Researcher: The target is a polymerase nucleotidyl transferase domain-containing protein from Candidatus Glassbacteria: MDNRIKRVLAELKVKLTQQYGARLQGVYLFGSYARNEADEESDVDILVVLDRVESYSEAINRSSEAISEISLKYGLTISRVFSTDKQWREDPTLFFLNVREEAIPV

The starting nanobody is: QVQLVESGGALVQPGGSLRLSCAASGFTSDILVDRWYRQAPGKEREWVAGMISDSGDTSYEDSVKGRFTISRDDARNTVYLQMNSLKPEDTAVYYCNVWDDEDYWGQGTQVTVSS

Modelled complex:
Amino acid sequence: MDNRIKRVLAELKVKLTQQYGARLQGVYLFGSYARNEADEESDVDILVVLDRVESYSEAINRSSEAISEISLKYGLTISRVFSTDKQWREDPTLFFLNVREEAIPV
Amino acid sequence: QVQLVESGGALVQPGGSLRLSCAASGFTSDILVDRWYRQAPGKEREWVAGMISDSGDTSYEDSVKGRFTISRDDARNTVYLQMNSLKPEDTAVYYCNVWDDEDYWGQGTQVTVSS
């Protein structure tokens, strides 16, 4: 793993753990970076697994400042998707089937 | 070979203090994420504190903020958890975790807070 991406993931892990606390069940890297197919224009795609997602917009808003700060610091776009642990383990949609196949735990 | 060995767990009275140590060997990366977790009887393991080794950035679970401090001594390759104002609710096995592209775990050390 490239040191720049490793530092991005380390900062995400710390910041997201701080923001969601006990709700945070896991963070996973997926997409082109997980497949080793990324270029300079590629997003850093992460799946944020929470014990529950009562409001998707609240989950997005709660992390927005941290994500923007890290994005600006490293010159990268970070894209985030939220799910429950049940969705992560069991959701049969193509998105989750693909993510489960390629995801790297953070 | 990577090894993590926790120590310092003990029986203490409420309001007391305790310092846990995690001796880490075999890591070569400049960027590590050090974490402490705990598991109380009959409960799932929960995150307690974390830090990034090179920047020193820290974060804490809400119930321990202001009472617990995570730190690292790079010269000794040792991660610490300073625990102050201990409560019976802090009783658990405490696990050291270090992330270096993958997670590494210690065996755990028992902390019991009881009068």

How does it sit?

Modeller: Mainly against the target's N-terminal helix. Numbering sequentially along each chain, binder Ser29, Ile31 and Asp100 engage target Lys6, and binder Asp54 pairs with Arg7. Binder Val33, Ile52 and Trp99 gather around target Ala10, while framework Trp47 rests on Thr17. All structures and binding changes here are computed predictions, not laboratory measurements.

Researcher: Is the Ile31Trp/Trp99Tyr candidate an improvement or a regression?

Modeller: A predicted regression. Ile31 in CDR1 lies against target Lys6 and Arg7, and Trp99 in CDR3 covers Lys6 and Ala10. Enlarging one and shrinking the other may spoil the fit, but the candidate has no reliable pose to inspect.

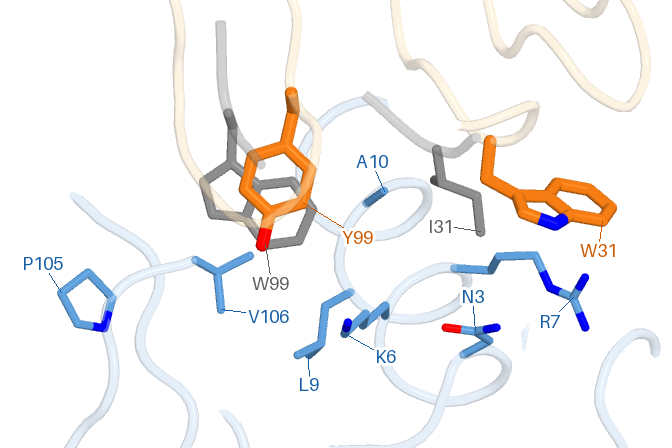
Ile31Trp/Trp99Tyr near target Lys6, Arg7 and Ala10, with old side chains gray, new ones orange and target residues blue. These views use one predicted model apiece and draw its polar contacts as dashes; the description keeps to bonds found in a majority of the models.

Researcher: Is Asp54Ala/Asp100Asn expected to increase affinity?

Modeller: No, a decrease is expected. Asp54 in CDR2 and Asp100 in CDR3 form salt bridges with target Arg7 and Lys6. Neutral replacements cannot keep those, which may explain why the model cannot place this candidate confidently.

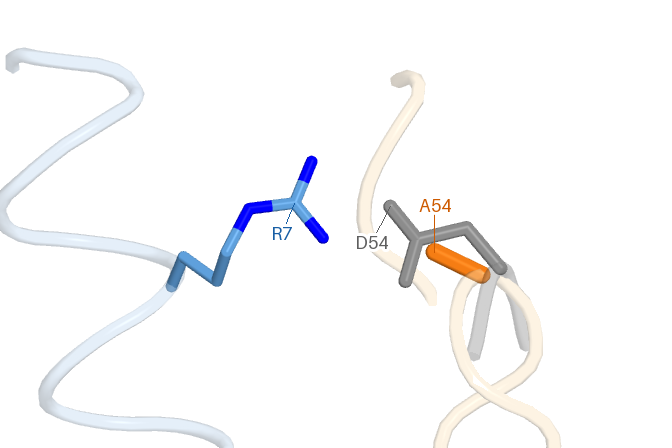
Asp54Ala overlaid on the earlier pose, beside target Arg7.

Researcher: How does Val33Ala/Ser59Asn rank against the current lead?

Modeller: The lead, still the starting design, is predicted to be stronger. Val33 in CDR1 contacts target Ala10, while Ser59 in CDR2 only grazes Val14 and Gln18. Alanine might leave a gap, though the pose is too uncertain to tell.

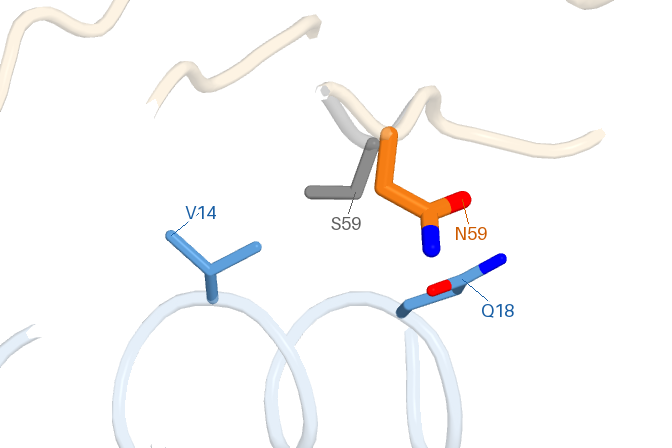
Ser59Asn overlaid on the earlier pose, near target Val14 and Gln18.

Researcher: Which binds more tightly, Ile31Asp/Asp101Gln or the lead?

Modeller: The lead, in the prediction. Asp101 in CDR3 only brushes target Met1 and Lys6. No convincing pose emerges, but aspartate at 31 plausibly loses isoleucine's packing along the hydrocarbon stems of Lys6 and Arg7.

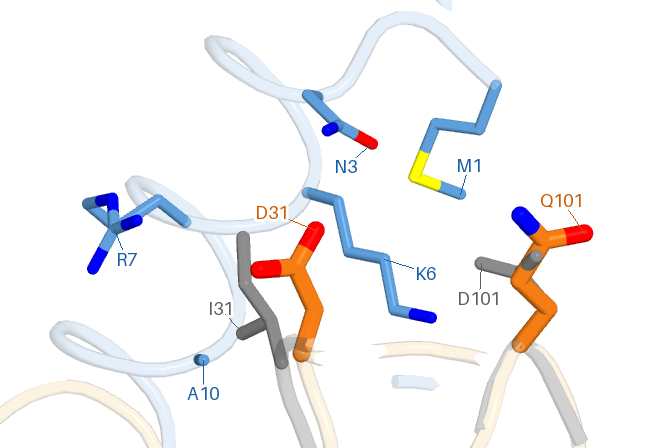
Ile31Asp/Asp101Gln overlaid on the earlier pose, near target Met1, Lys6 and Arg7.

Researcher: Does Asp54Asn/Asp100Trp reduce binding?

Modeller: Yes, a reduction is predicted, with no dependable pose. The charges paired with target Arg7 and Lys6 disappear again, and keeping aspartate's shape at 54 while adding bulk at 100 apparently doesn't compensate.

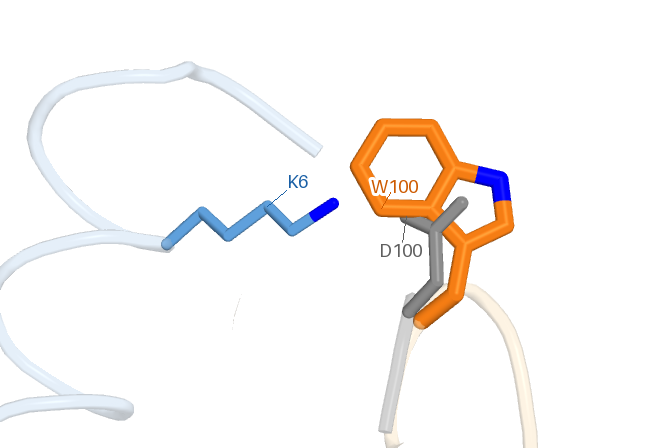
Asp100Trp overlaid on the earlier pose, beside target Lys6.

Researcher: Is Ile52Leu/Asp54Trp/Ser59Thr a step forward or back?

Modeller: A predicted step back. Ile52 in CDR2 sits against target Ala10, Glu11 and Val14. Leucine branches differently, tryptophan removes the Arg7 salt bridge, and threonine adds a methyl group. With the placement unresolved, their effects can't be separated.

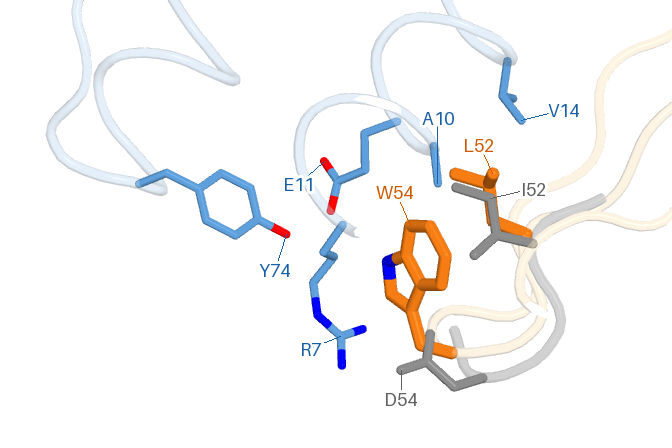
Ile52Leu/Asp54Trp overlaid on the earlier pose, near target Arg7, Ala10, Glu11 and Val14.

Researcher: Should Ile31Phe/Asp54Gln raise affinity?

Modeller: No, it is expected to fall. Both positions face target Arg7. A rigid ring may fit poorly there, and glutamine offers no countercharge, although the model finds no settled arrangement.

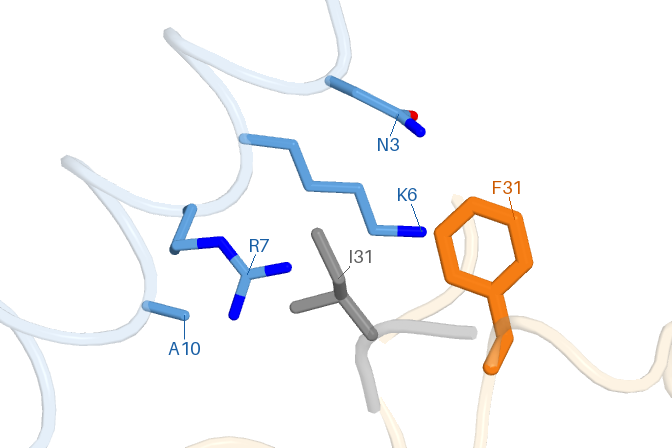
Ile31Phe overlaid on the earlier pose, near target Lys6 and Arg7.

Researcher: Where does Ser59Thr/Asp101Met rank against the lead?

Modeller: It is predicted to be stronger and becomes the current lead. Two marginal contacts fill out: Thr59 presses against target Val14 and Gln18, and Met101 against Met1, Lys6 and Leu9. Added nonpolar surface probably helps, though neither replacement is isolated. Elsewhere, binder Val33 reaches Val14, binder Arg35 hydrogen-bonds to Thr17, and Trp99 trades contact with Lys6 for Lys13.

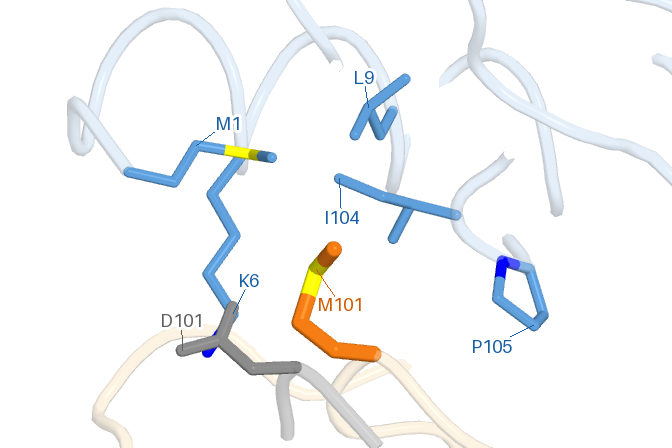
Asp101Met near target Met1, Lys6 and Leu9.

Researcher: Compare Asp54Gln/Trp99Gln with the lead: which binds more tightly?

Modeller: The lead, by a wide predicted margin. Its Trp99 spans target Leu9, Ala10, Lys13 and Val106, a largely nonpolar patch that glutamine probably covers poorly. The charge facing Arg7 also goes, and no credible pose remains.

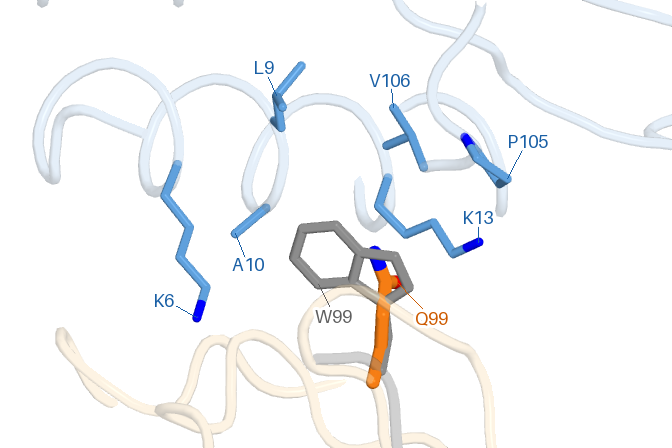
Trp99Gln overlaid on the earlier pose, near target Leu9, Ala10, Lys13 and Val106.

Researcher: Does Ser29Asp/Thr59Val/Asp103Thr weaken binding?

Modeller: Yes, sharply, in the prediction. In the lead, Ser29 in CDR1 hydrogen-bonds to target Lys6, Thr59 meets Val14 and Gln18, and Asp103 in CDR3 forms a salt bridge with Lys13. The candidate's pose is unreliable, so the cause stays unclear.

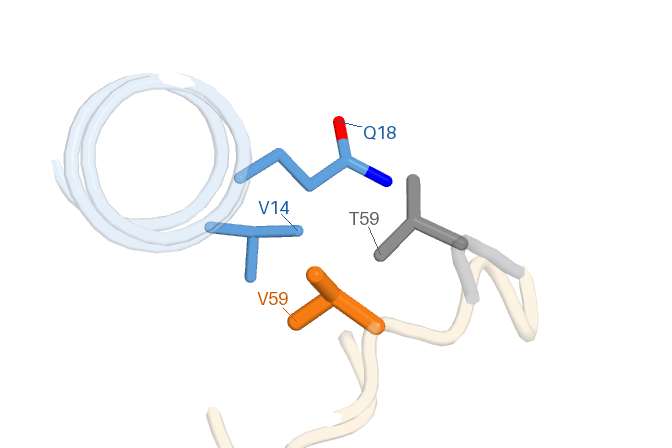
Thr59Val near target Val14 and Gln18.

Researcher: Is Ile31Met/Asp34Asn/Ser55Asp an improvement or a regression?

Modeller: A predicted improvement, and all three replacements carry forward. Flexible Met31 keeps the packing on target Asn3, Lys6 and Arg7 and restores a backbone hydrogen bond to Lys6. Position 55 in CDR2, previously without a steady contact, adds a second salt bridge to Arg7. Position 34 in CDR1 has no lasting contact either way.

Binder Asp30 also gains a hydrogen bond to target Asn3, Trp99 gains one to the Pro105 backbone, and Met101 reaches Ile104. Val33 loses Val14, and Arg35 loses its packing on Lys13 and its bond to Thr17. No single replacement can take the credit.

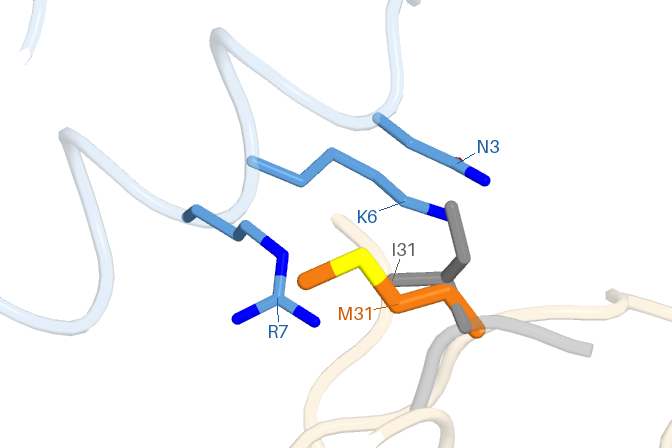
Ile31Met near target Asn3, Lys6 and Arg7, with the old binder overlaid on the new pose.

Researcher: Is Asp30Gln/Asp54Tyr/Met101Ile expected to increase affinity?

Modeller: No, a large decrease is expected, and the placement is uncertain. The replacements disturb Asp30's bond to target Asn3, Asp54's pairing with Arg7, and Met101's packing against Met1, Lys6, Leu9 and Ile104. Branched isoleucine may lack the reach, but any of the three could matter.

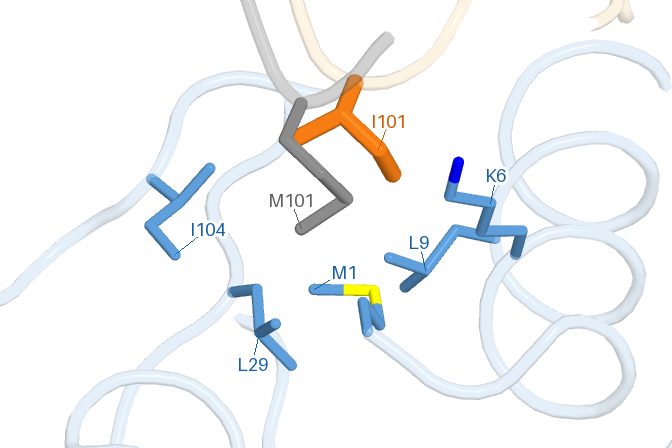
Met101Ile near target Met1, Lys6, Leu9 and Ile104.

Researcher: Rank Asp30Gln/Trp99Gln against the lead.

Modeller: The lead is predicted to be far stronger, and this candidate has no trustworthy pose. Besides altering target Asn3's partner, it removes the indole that covers Lys6, Leu9 and Val106. Glutamine could still donate a hydrogen bond to Pro105, but lacks that broad surface.

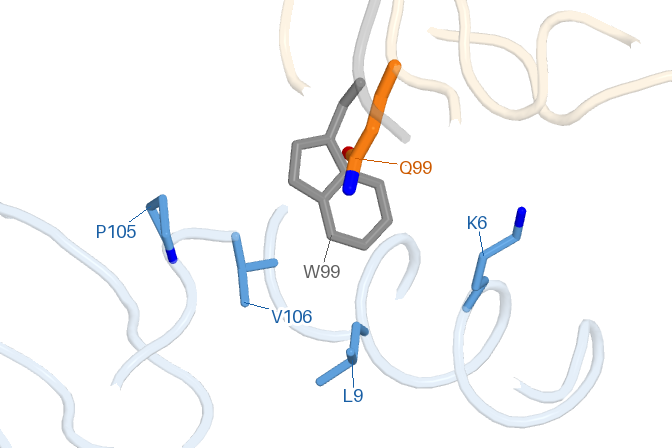
Trp99Gln overlaid on the earlier pose, near target Lys6, Leu9, Pro105 and Val106.

Researcher: Which binds more tightly, Met101Glu/Asp103Asn or the lead?

Modeller: The candidate, in the prediction, so it becomes the current lead. Glu101 gives up target Leu9 and Ile104 but still lies against Met1 and Lys6, and hydrogen-bonds to Met1's backbone. A long acidic side chain may suit this positively charged corner. Asp103 had no steady contact left, and Asn103 only skims Pro105 and Val106, so its contribution is unclear.

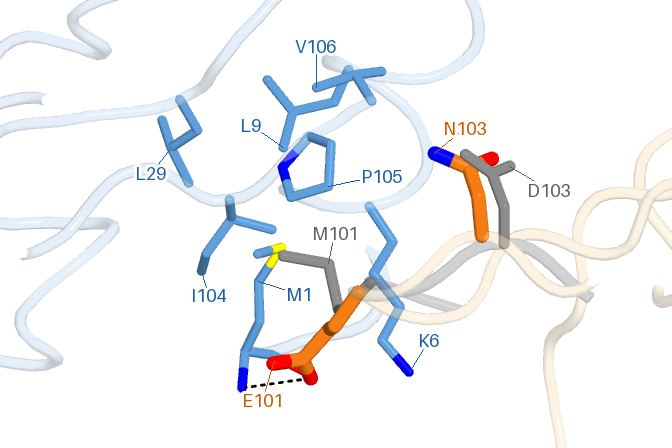
Met101Glu/Asp103Asn near target Met1, Lys6, Pro105 and Val106.

Researcher: Does Met31Asp/Glu101Gln reduce binding?

Modeller: Yes, a steep drop is predicted, with no secure pose. Aspartate probably cannot match Met31's packing on target Asn3, Lys6 and Arg7. Glutamine removes the charge near Met1 and Lys6, but uncharged methionine served at 101 earlier, so position 31 is the likelier cause.

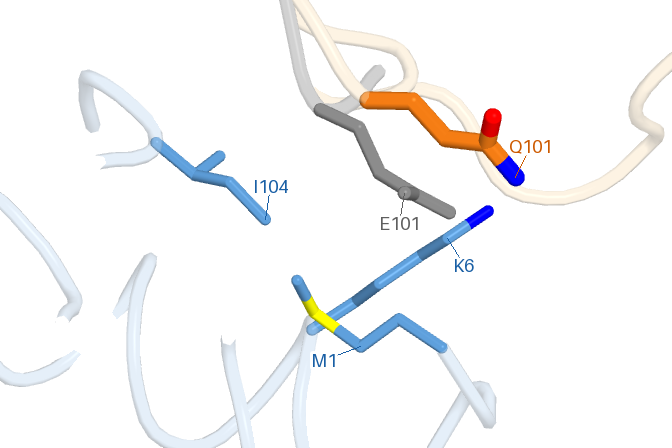
Glu101Gln overlaid on the earlier pose, near target Met1 and Lys6.

Researcher: Is Arg35Asp/Trp99Asp a gain or a loss?

Modeller: A large predicted loss. Arg35 in CDR1 sits near the like-charged target Lys13, so reversing its charge could relieve repulsion. But aspartate at 99 puts a small, charged group where tryptophan covers Leu9 and Val106. That may outweigh any benefit, though the pose is unresolved.

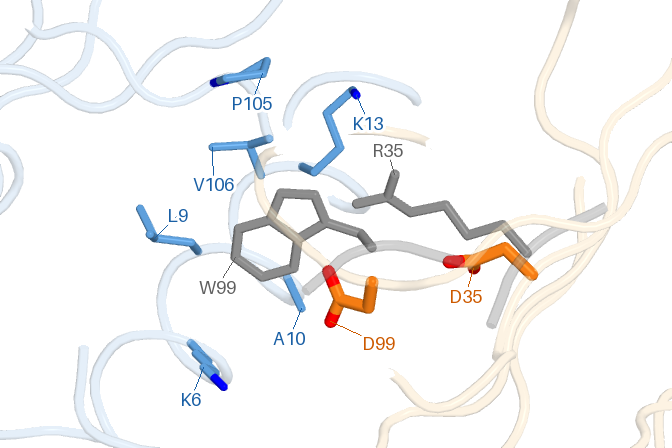
Arg35Asp/Trp99Asp overlaid on the earlier pose, near target Leu9, Lys13 and Val106.

Researcher: Should Ile52Val/Asp100Asn raise affinity?

Modeller: No, a marked decrease is expected. Ile52 contacts target Arg7 and Ala10, whereas the shorter valine only grazes Arg7. Asn100 keeps a hydrogen bond to Lys6 in place of the salt bridge, and binder Ser29 loses its bond to that lysine. These conservative replacements seem to loosen both packing and charge pairing.

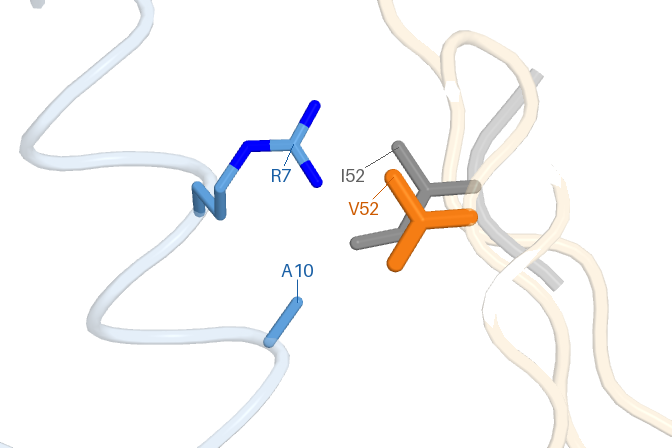
Ile52Val near target Arg7 and Ala10.

Researcher: How does Met31Asp/Ile52Ser rank against the lead?

Modeller: The lead is predicted to be much stronger. Two nonpolar side chains flanking target Arg7 become short and polar, probably stripping packing from the helix between Asn3 and Ala10. The model cannot place the candidate reliably.

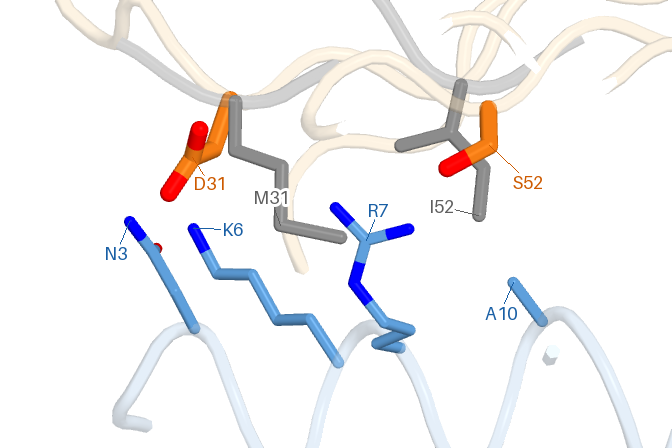
Met31Asp/Ile52Ser overlaid on the earlier pose, near target Asn3, Lys6, Arg7 and Ala10.

Researcher: Which design comes out best overall?

Modeller: The one carrying Ile31Met/Asp34Asn/Ser55Asp/Ser59Thr/Asp101Glu/Asp103Asn. Its predicted binding is far better than the starting design's, with moderate confidence in the interface. Its sequence is: QVQLVESGGALVQPGGSLRLSCAASGFTSDMLVNRWYRQAPGKEREWVAGMISDDGDTTYEDSVKGRFTISRDDARNTVYLQMNSLKPEDTAVYYCNVWDEENYWGQGTQVTVSS

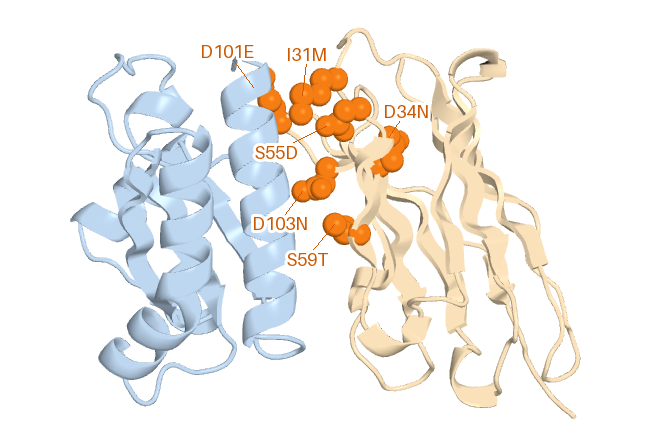
The final complex, with the target pale blue, the binder pale orange and side chains that differ from the start as orange spheres.

Researcher: What does this target want from a binder?

Modeller: The predictions favor acidic partners for its basic helix: binder Asp54 and Asp55 for target Arg7, and Asp100 for Lys6. They also favor close packing, with flexible Met31 along those two side chains, Ile52 over Ala10, and Trp99 across Leu9 and Val106. At the edges, they favor Thr59 against target Val14 and a long side chain at 101, with glutamate reaching Met1's backbone. Binder Ser29 and Asp30 add hydrogen bonds to Lys6 and Asn3.

They disfavor neutralizing 54 or 100, shortening 52, replacing Trp99, or putting aspartate or an aromatic ring at 31. Every candidate combines replacements, so these preferences are inferences from recurring patterns.